User: The target is the archaeal sulfurtransferase complex subunit TusB: MGSKNGNIDIGLVITKSPFESPLLEASLKMLEDAIAQGHSGDIFLISDGVFLVKSGQKSRIANIFSKLLESCDIVIASKDHLMAAGISPEEMLENIEISESPYDDLVDQVMEKWEKVVSI
The starting binder is a nanobody: QVQLVESGGGLVQAGGTLKLSCAASGSIFSIKNMAWYRQAPGKQRELVASISSSGSTRYADSVKGRFTISKDNAENTLYLRMNSLKPEDTAVYYCKAIIRLERLSRAYWGQGTQVTVSS

Structure prediction before any mutation:
């Protein structure tokens, strides 16, 4: 695959609520820009980051995230954190994969796929 | 393991037509998304067209109205019909698929097929 010479795989790990991190919007925009330049992007949601999956949100961050769901290769959310946050499947945006072993899956992505990792 | 194999490339005169195929093989649980990308010498790889598992399609502006993406779910095969080809369509065309084998989906790429459009 020719990805290493001009295009890279980027993983964005989101641990904080949209309302707690001033860097979240900037990080989502960075990933959106990287994908527009031809890079590949994944998003991994754990802890309070899982609140991004809720449908029906009308914020600027929610709009950016919804667009990223269409352009990212894979968006993953932790099952245990979704349950702890009280988020039911009916409340979730579509095209989000649910991880039953989020730290094992995260290690796999970091060690085997992502060339650049940004955690917030 | 998954293999994506492209075929159907070649040399064609401007205004001509080609049909590219990409066959996915292996122990595949499901395919979420498939796409065609292309890369001309010295340029970044760019998305040409994509098709979701439900059949929704997207096209780069440069190919809208000329190219058609489609798939055969029974054969796990992706197609790109390219009409009204132009010299600027010359590139290596790559198949990409988001495929689930067991737990999580992953992106897989083919090795590419050359398309050359002569004027």
């Amino acid at each position: 695959m020719g990805s290493k010479n001009g295009n890279i795989d980027i993983g964005l790990v989101i641990t904080k609520s949209p309302f707690e991190s001033p860097l979240l919007e900037a990080s989502l925009k960075m990933l959106e820009d990287a994908i527009a330049q031809g890079h590949s992007g994944d998003i991994f949601l754990i802890s309070d980051g899982v609140f991004l999956v809720k449908s029906g949100q009308k914020s600027r961050i929610a709009n950016i995230f919804s667009k990223l769901l269409e352009s990212c290769d894979i968006v993953i959310a932790s099952k245990d954190h979704l349950m702890a946050a009280g988020i039911s499947p009916e409340e979730m945006l579509e095209n989000i994969e649910i991880s039953e072993s989020p730290y094992d899956d995260l290690v796999d992505q970091v060690m085997e796929k992502w060339e650049k990792v940004v955690s917030i | 393991q998954v293999q994506l194999v492209e075929s159907g490339g070649g040399l064609v005169q401007a205004g001509g037509t080609l049909k590219l195929s990409c066959a996915a093989s292996g122990s595949i649980f499901s395919i979420k998304n498939m796409a065609w990308y292309r890369q001309a010498p010295g340029k970044q790889r760019e998305l040409v067209a994509s098709i979701s598992s439900s059949g929704s399609t997207r096209y780069a502006d440069s190919v809208k109205g000329r190219f058609t993406i489609s798939k055969d779910n029974a054969e796990n095969t992706l197609y790109l019909r390219m009409n009204s080809l132009k010299p600027e369509d010359t590139a290596v065309y790559y198949c990409k698929a988001i495929i689930r084998l067991e737990r999580l989906s992953r992106a897989y790429w083919g090795q590419g097929t050359q398309v050359t459009v002569s004027s």
Numbering each chain sequentially, how does the nanobody sit?

Advisor: Mostly through CDR3. Binder K96 forms a salt bridge with target D73, and binder R103 with target D105 and D108 on a helix. Binder L104 and S105 rest on the target's strand residues I76 and I74, respectively. Every structure and binding effect here is a model's prediction, not a measurement.

User: Would the binder mutations K32->E, E102->S and S105->K help or hurt?

Advisor: They help, as predicted, and this candidate becomes the parent sequence. K105 keeps serine's backbone hydrogen bond to target E97 and its contact with I74, trading the side-chain hydrogen bond for packing against E97. Lysine plausibly suits that acidic neighbour. Binder positions 32 and 102 make no lasting contact, but the pose shifts, bringing binder R45 against target G38, so no single mutation earns the credit.

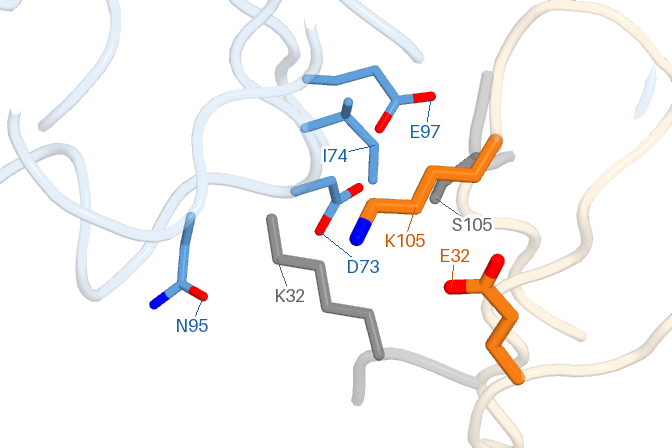
Binder S105->K and K32->E by target D73, I74, N95 and E97, with old side chains gray, new ones orange and target residues blue. The close-ups each come from a single predicted structure, whose polar contacts are dashed; the discussion ignores those that don't recur across predictions.

User: Is the candidate with I98->V, L104->V and R106->K a stronger binder than this parent sequence?

Advisor: No, it is predicted to be much weaker. Binder L104 lies across target I76, E97, S99 and D105, whereas valine ends up on E112 and K113 in a different pose. Binder R106 has a salt bridge to target E112 and a hydrogen bond to Q109, and lysine keeps neither. V98 still touches target I74.

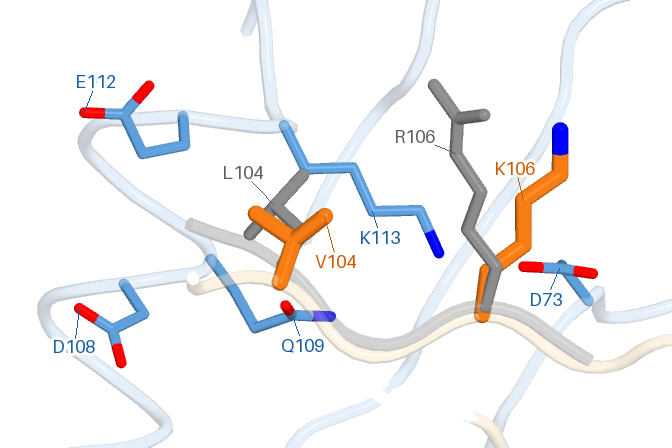
Binder L104->V and R106->K with target Q109, E112 and K113.

User: Are L104->F, K105->R and R106->T an improvement?

Advisor: No, a large step backward in the model. The binder docks differently, with F104 on the target's helix and R105 leaving target E97 for D105. T106 hydrogen-bonds to target K113 but has no charge to pair with E112.

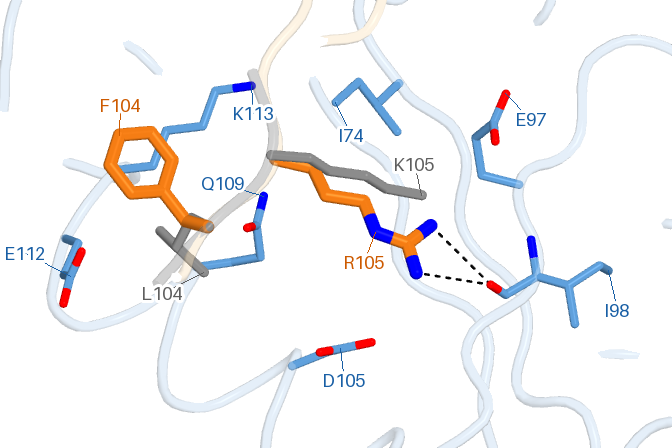
Binder L104->F and K105->R with target E97, D105, E112 and K113.

User: Would L104->N with A107->E bind weaker or stronger?

Advisor: Much weaker, most likely, with no reliable pose predicted. Asparagine puts a polar group where leucine covers target I76. Binder A107 sits against target D73, so glutamate there may be repelled.

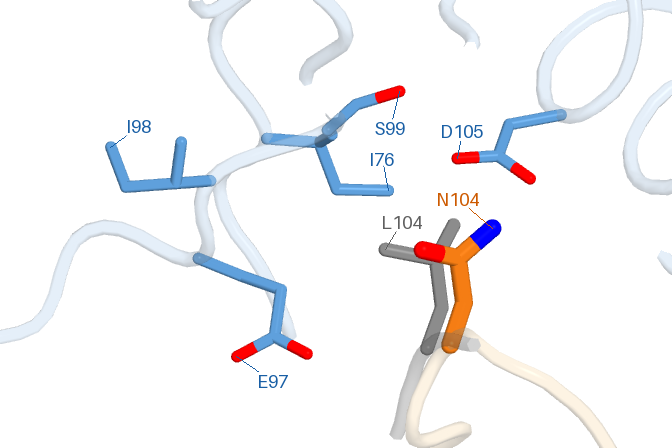
Binder L104->N near target I76, E97, S99 and D105.

User: Is binding enhanced by K105->R and A107->N?

Advisor: No, predicted binding is greatly diminished, and the model cannot place the binder confidently. In the parent sequence, A107's backbone hydrogen-bonds to target K113 and K105's to target E97. Bulkier side chains may disturb that close fit.

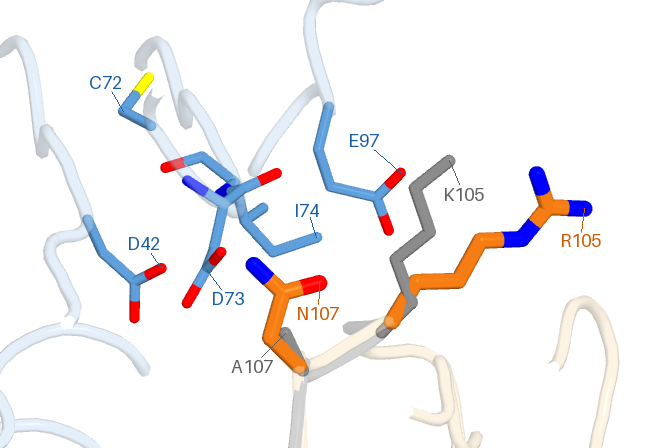
Binder K105->R and A107->N near target D73, I74 and E97.

User: How do R103->K and R106->G affect the thermodynamic favourability of binding?

Advisor: The computed favourability drops sharply, leaving no dependable pose. Lysine keeps the charge but lacks the broad guanidinium group with which binder R103 engages target D105 and D108. Glycine removes the side chain that reaches target Q109 and E112.

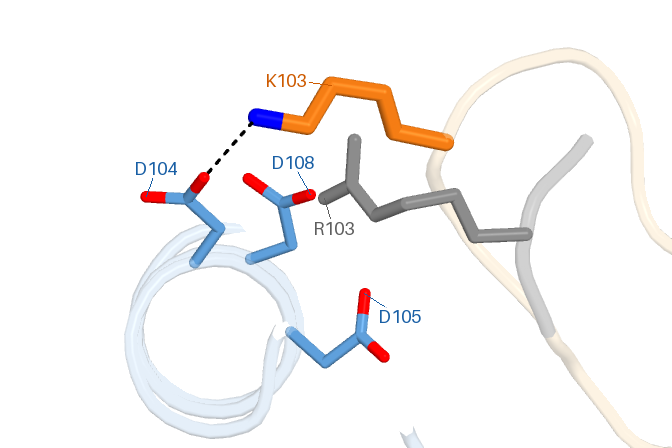
Binder R103->K near target D104, D105 and D108.

User: Would R100->K, K105->S and R106->L help or hurt?

Advisor: They are expected to hurt badly, and the docking becomes uncertain. Binder R100 pairs with target E97 and K105 packs against it, so both contacts are altered together. Leucine also cannot replace binder R106's salt bridge to target E112.

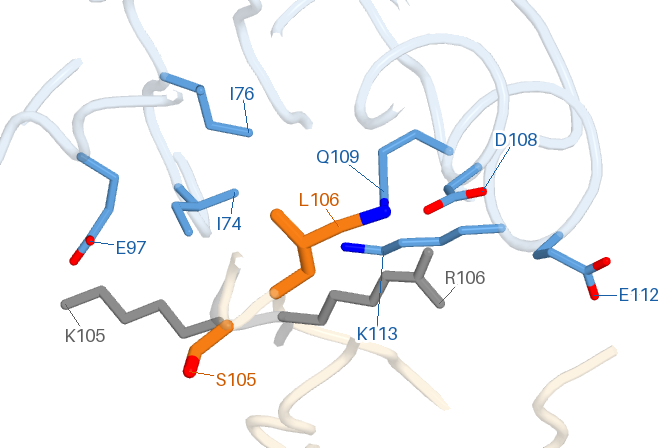
Binder R106->L and K105->S near target I74, E97, Q109 and E112.

User: Does K105->R with R106->Q make a stronger binder?

Advisor: No, a weaker one by prediction. R105 keeps the backbone bond to target E97 and adds a salt bridge to it. Q106, however, only packs against target K113, losing Q109 and E112. That loss probably outweighs the new ion pair.

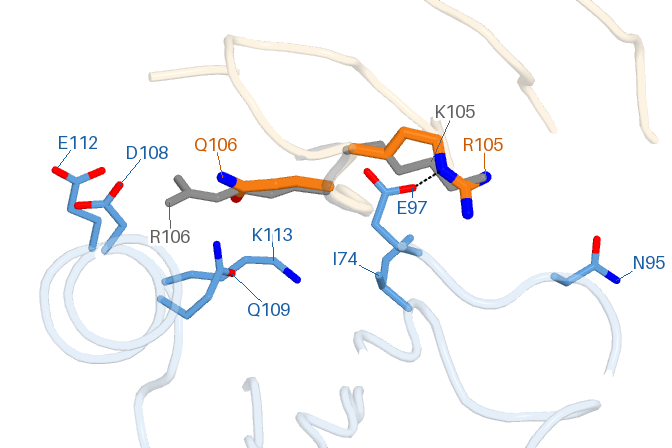
Binder R106->Q and K105->R with target E97, Q109, E112 and K113.

User: Is L104->V with R106->K an improvement?

Advisor: No, the model ranks it far lower. The pose changes again, with V104 on target Q109, E112 and K113, and K106 only grazing target D73 and K113. This pair therefore does the damage even without binder I98->V, although both substitutions look conservative.

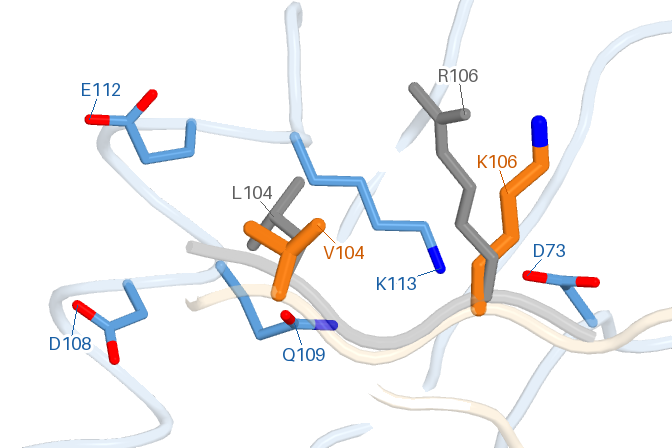
Binder L104->V and R106->K beside target D73, Q109, E112 and K113.

User: Would K105->R with A107->L bind weaker or stronger?

Advisor: Far weaker, according to the prediction. In a new pose, R105 moves to target E70 and C72, while L107 lands on target E97 and loses alanine's backbone bond to K113. Leucine may be too large for alanine's place.

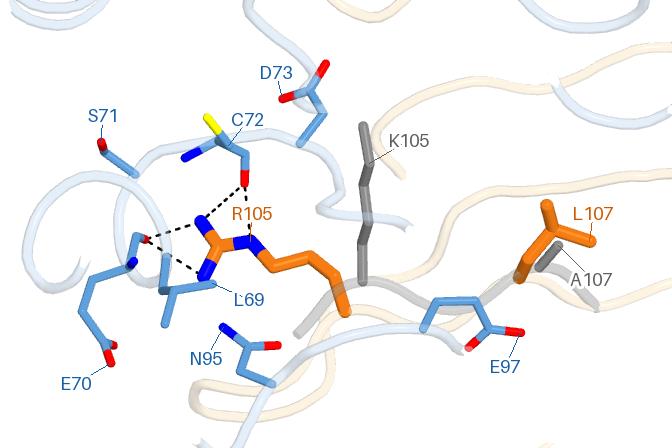
Binder K105->R and A107->L with target E70, C72, D73 and E97.

User: Do L104->P and K105->S enhance binding?

Advisor: No, they diminish modelled binding. Proline touches target D105 and Q109 but leaves I76, and serine only brushes target I74 and E97. The shifted pose gains hydrogen bonds to target N95 and E70, but breaks binder K96's salt bridge to target D73 and brings binder E32 near the like-charged target E97.

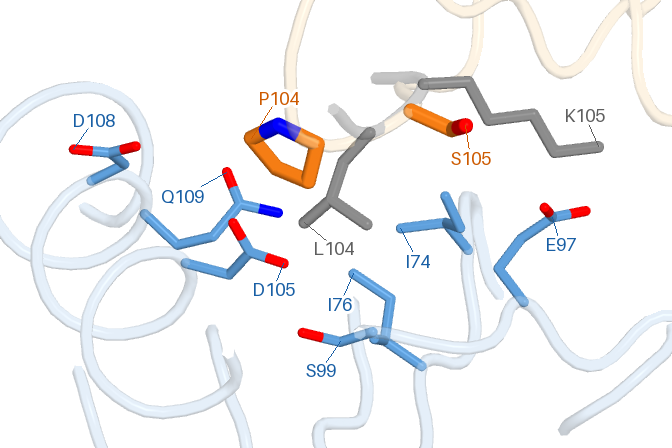
Binder L104->P and K105->S with target I74, I76, E97 and D105.

User: What do I98->R and R103->L do to the favourability of binding?

Advisor: It falls steeply in the prediction, and no pose is trustworthy. Leucine cannot form binder R103's salt bridges to target D105 and D108, and arginine at binder position 98 brings charge to a hydrophobic contact with target I74.

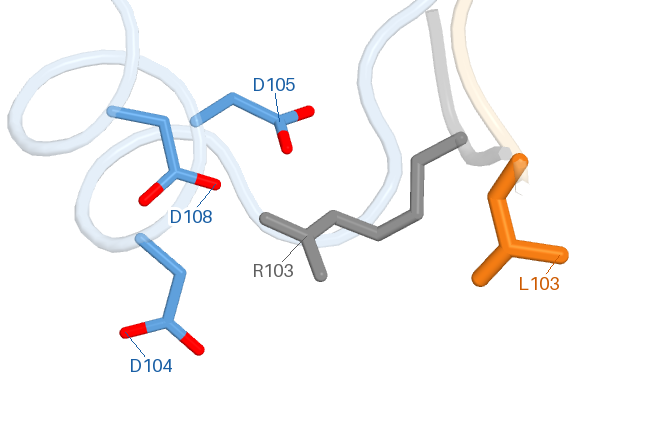
Binder R103->L near target D104, D105 and D108.

User: Would R103->T, L104->V and Y108->N help or hurt?

Advisor: The forecast is that they hurt greatly, with no settled placement. Threonine removes the charge facing target D105 and D108, valine shortens the reach toward target I76, and asparagine removes the ring lying against target K113. Any of these could contribute.

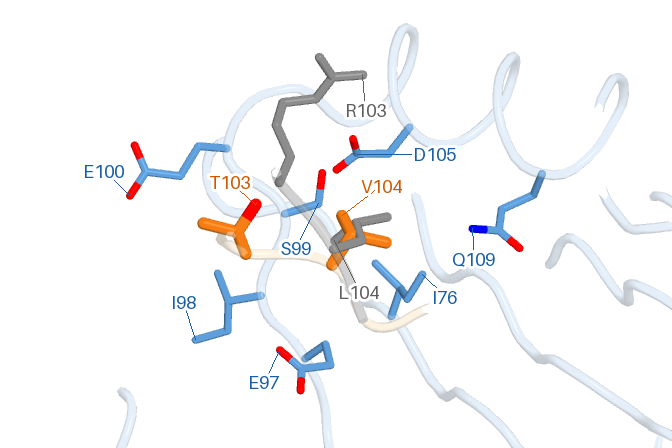
Binder L104->V and R103->T near target I76, S99 and D105.

User: Is the candidate with R58->N and L101->G a stronger binder?

Advisor: Yes, it is predicted to be stronger, and it becomes the parent sequence. Neither position, in CDR2 and CDR3 respectively, holds a steady target contact before or after, so contacts do not explain the gain. Glycine might ease the loop's turn, but that is conjecture.

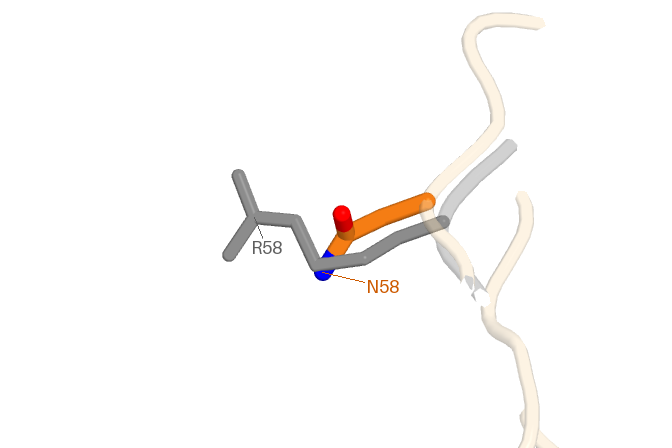
Binder R58->N, with no target residue near enough to draw.

User: Do R103->K and L104->V improve on this new parent sequence?

Advisor: No, they are a major predicted setback. The binder settles differently: K103 pairs with target E112 instead of D105 and D108, and V104 leaves the strands for target E112 and K113. Preserving charge and hydrophobicity is apparently not enough.

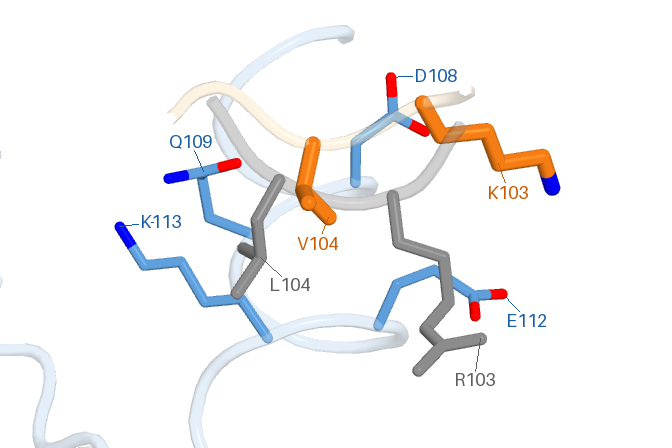
Binder L104->V and R103->K with target D108, E112 and K113.

User: Would I98->E, R100->K and Y108->W bind weaker or stronger?

Advisor: Weaker, the model suggests. K100 keeps the salt bridge to target E97 and W108 gains contact with target M1, but binder K105 stops packing against target E97. Like isoleucine, E98 hardly touches the target, though its charge near target D73 may be unwelcome.

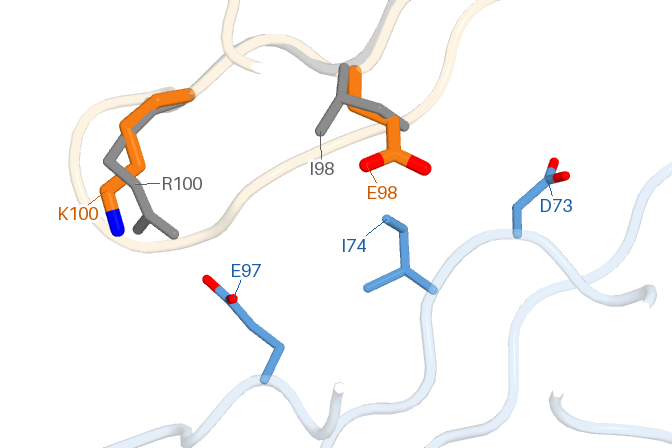
Binder R100->K and I98->E with target D73, I74 and E97.

User: Is binding enhanced by I98->W, K105->H and R106->Y?

Advisor: No, it is expected to be severely reduced, with no credible pose. The rings may crowd the area around target I74, and they replace the positive charges beside target E97 and E112.

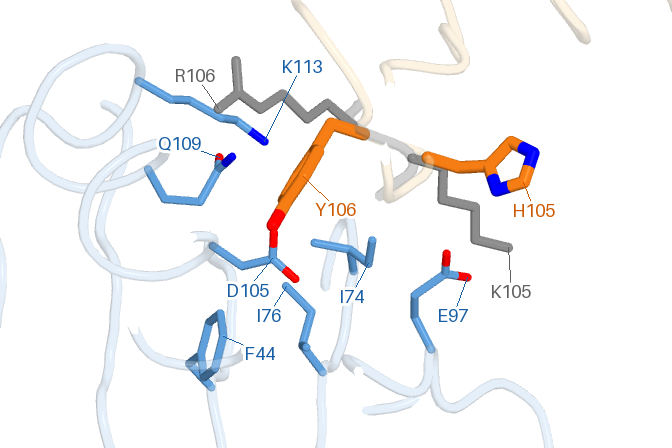
Binder R106->Y and K105->H near target I74, E97, Q109 and K113.

User: Which design comes out best?

Advisor: The one carrying K32->E, R58->N, L101->G, E102->S and S105->K. It is predicted to bind far better than the start, with a confidently modelled interface: QVQLVESGGGLVQAGGTLKLSCAASGSIFSIENMAWYRQAPGKQRELVASISSSGSTNYADSVKGRFTISKDNAENTLYLRMNSLKPEDTAVYYCKAIIRGSRLKRAYWGQGTQVTVSS

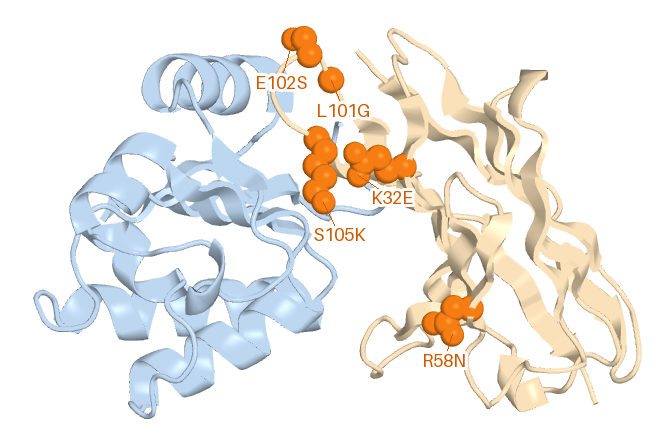
The final complex, with the target pale blue, the binder pale orange and side chains that differ from the start as orange spheres.

User: What does this target want from a binder?

Advisor: The predictions favor a positively charged CDR3 that meets the target's acidic residues. Binder K96 pairs with target D73, R100 with target E97, R103 with target D105 and D108, and R106 with target E112. Between the arginines, they favor leucine at binder position 104 to cover target I76, and lysine at 105 along target I74 and E97. Small A107 fits against target D73 and I74, with its backbone bonded to K113. The framework adds hydrogen bonds, from binder R45 to target G38 and H39, W109 to target D73, and Q111 to target N5.

They disfavor replacing binder R103 or R106, even with lysine, exchanging L104 for smaller, polar or aromatic residues, and enlarging A107. These mutations always come in combination, so each position's share remains an inference.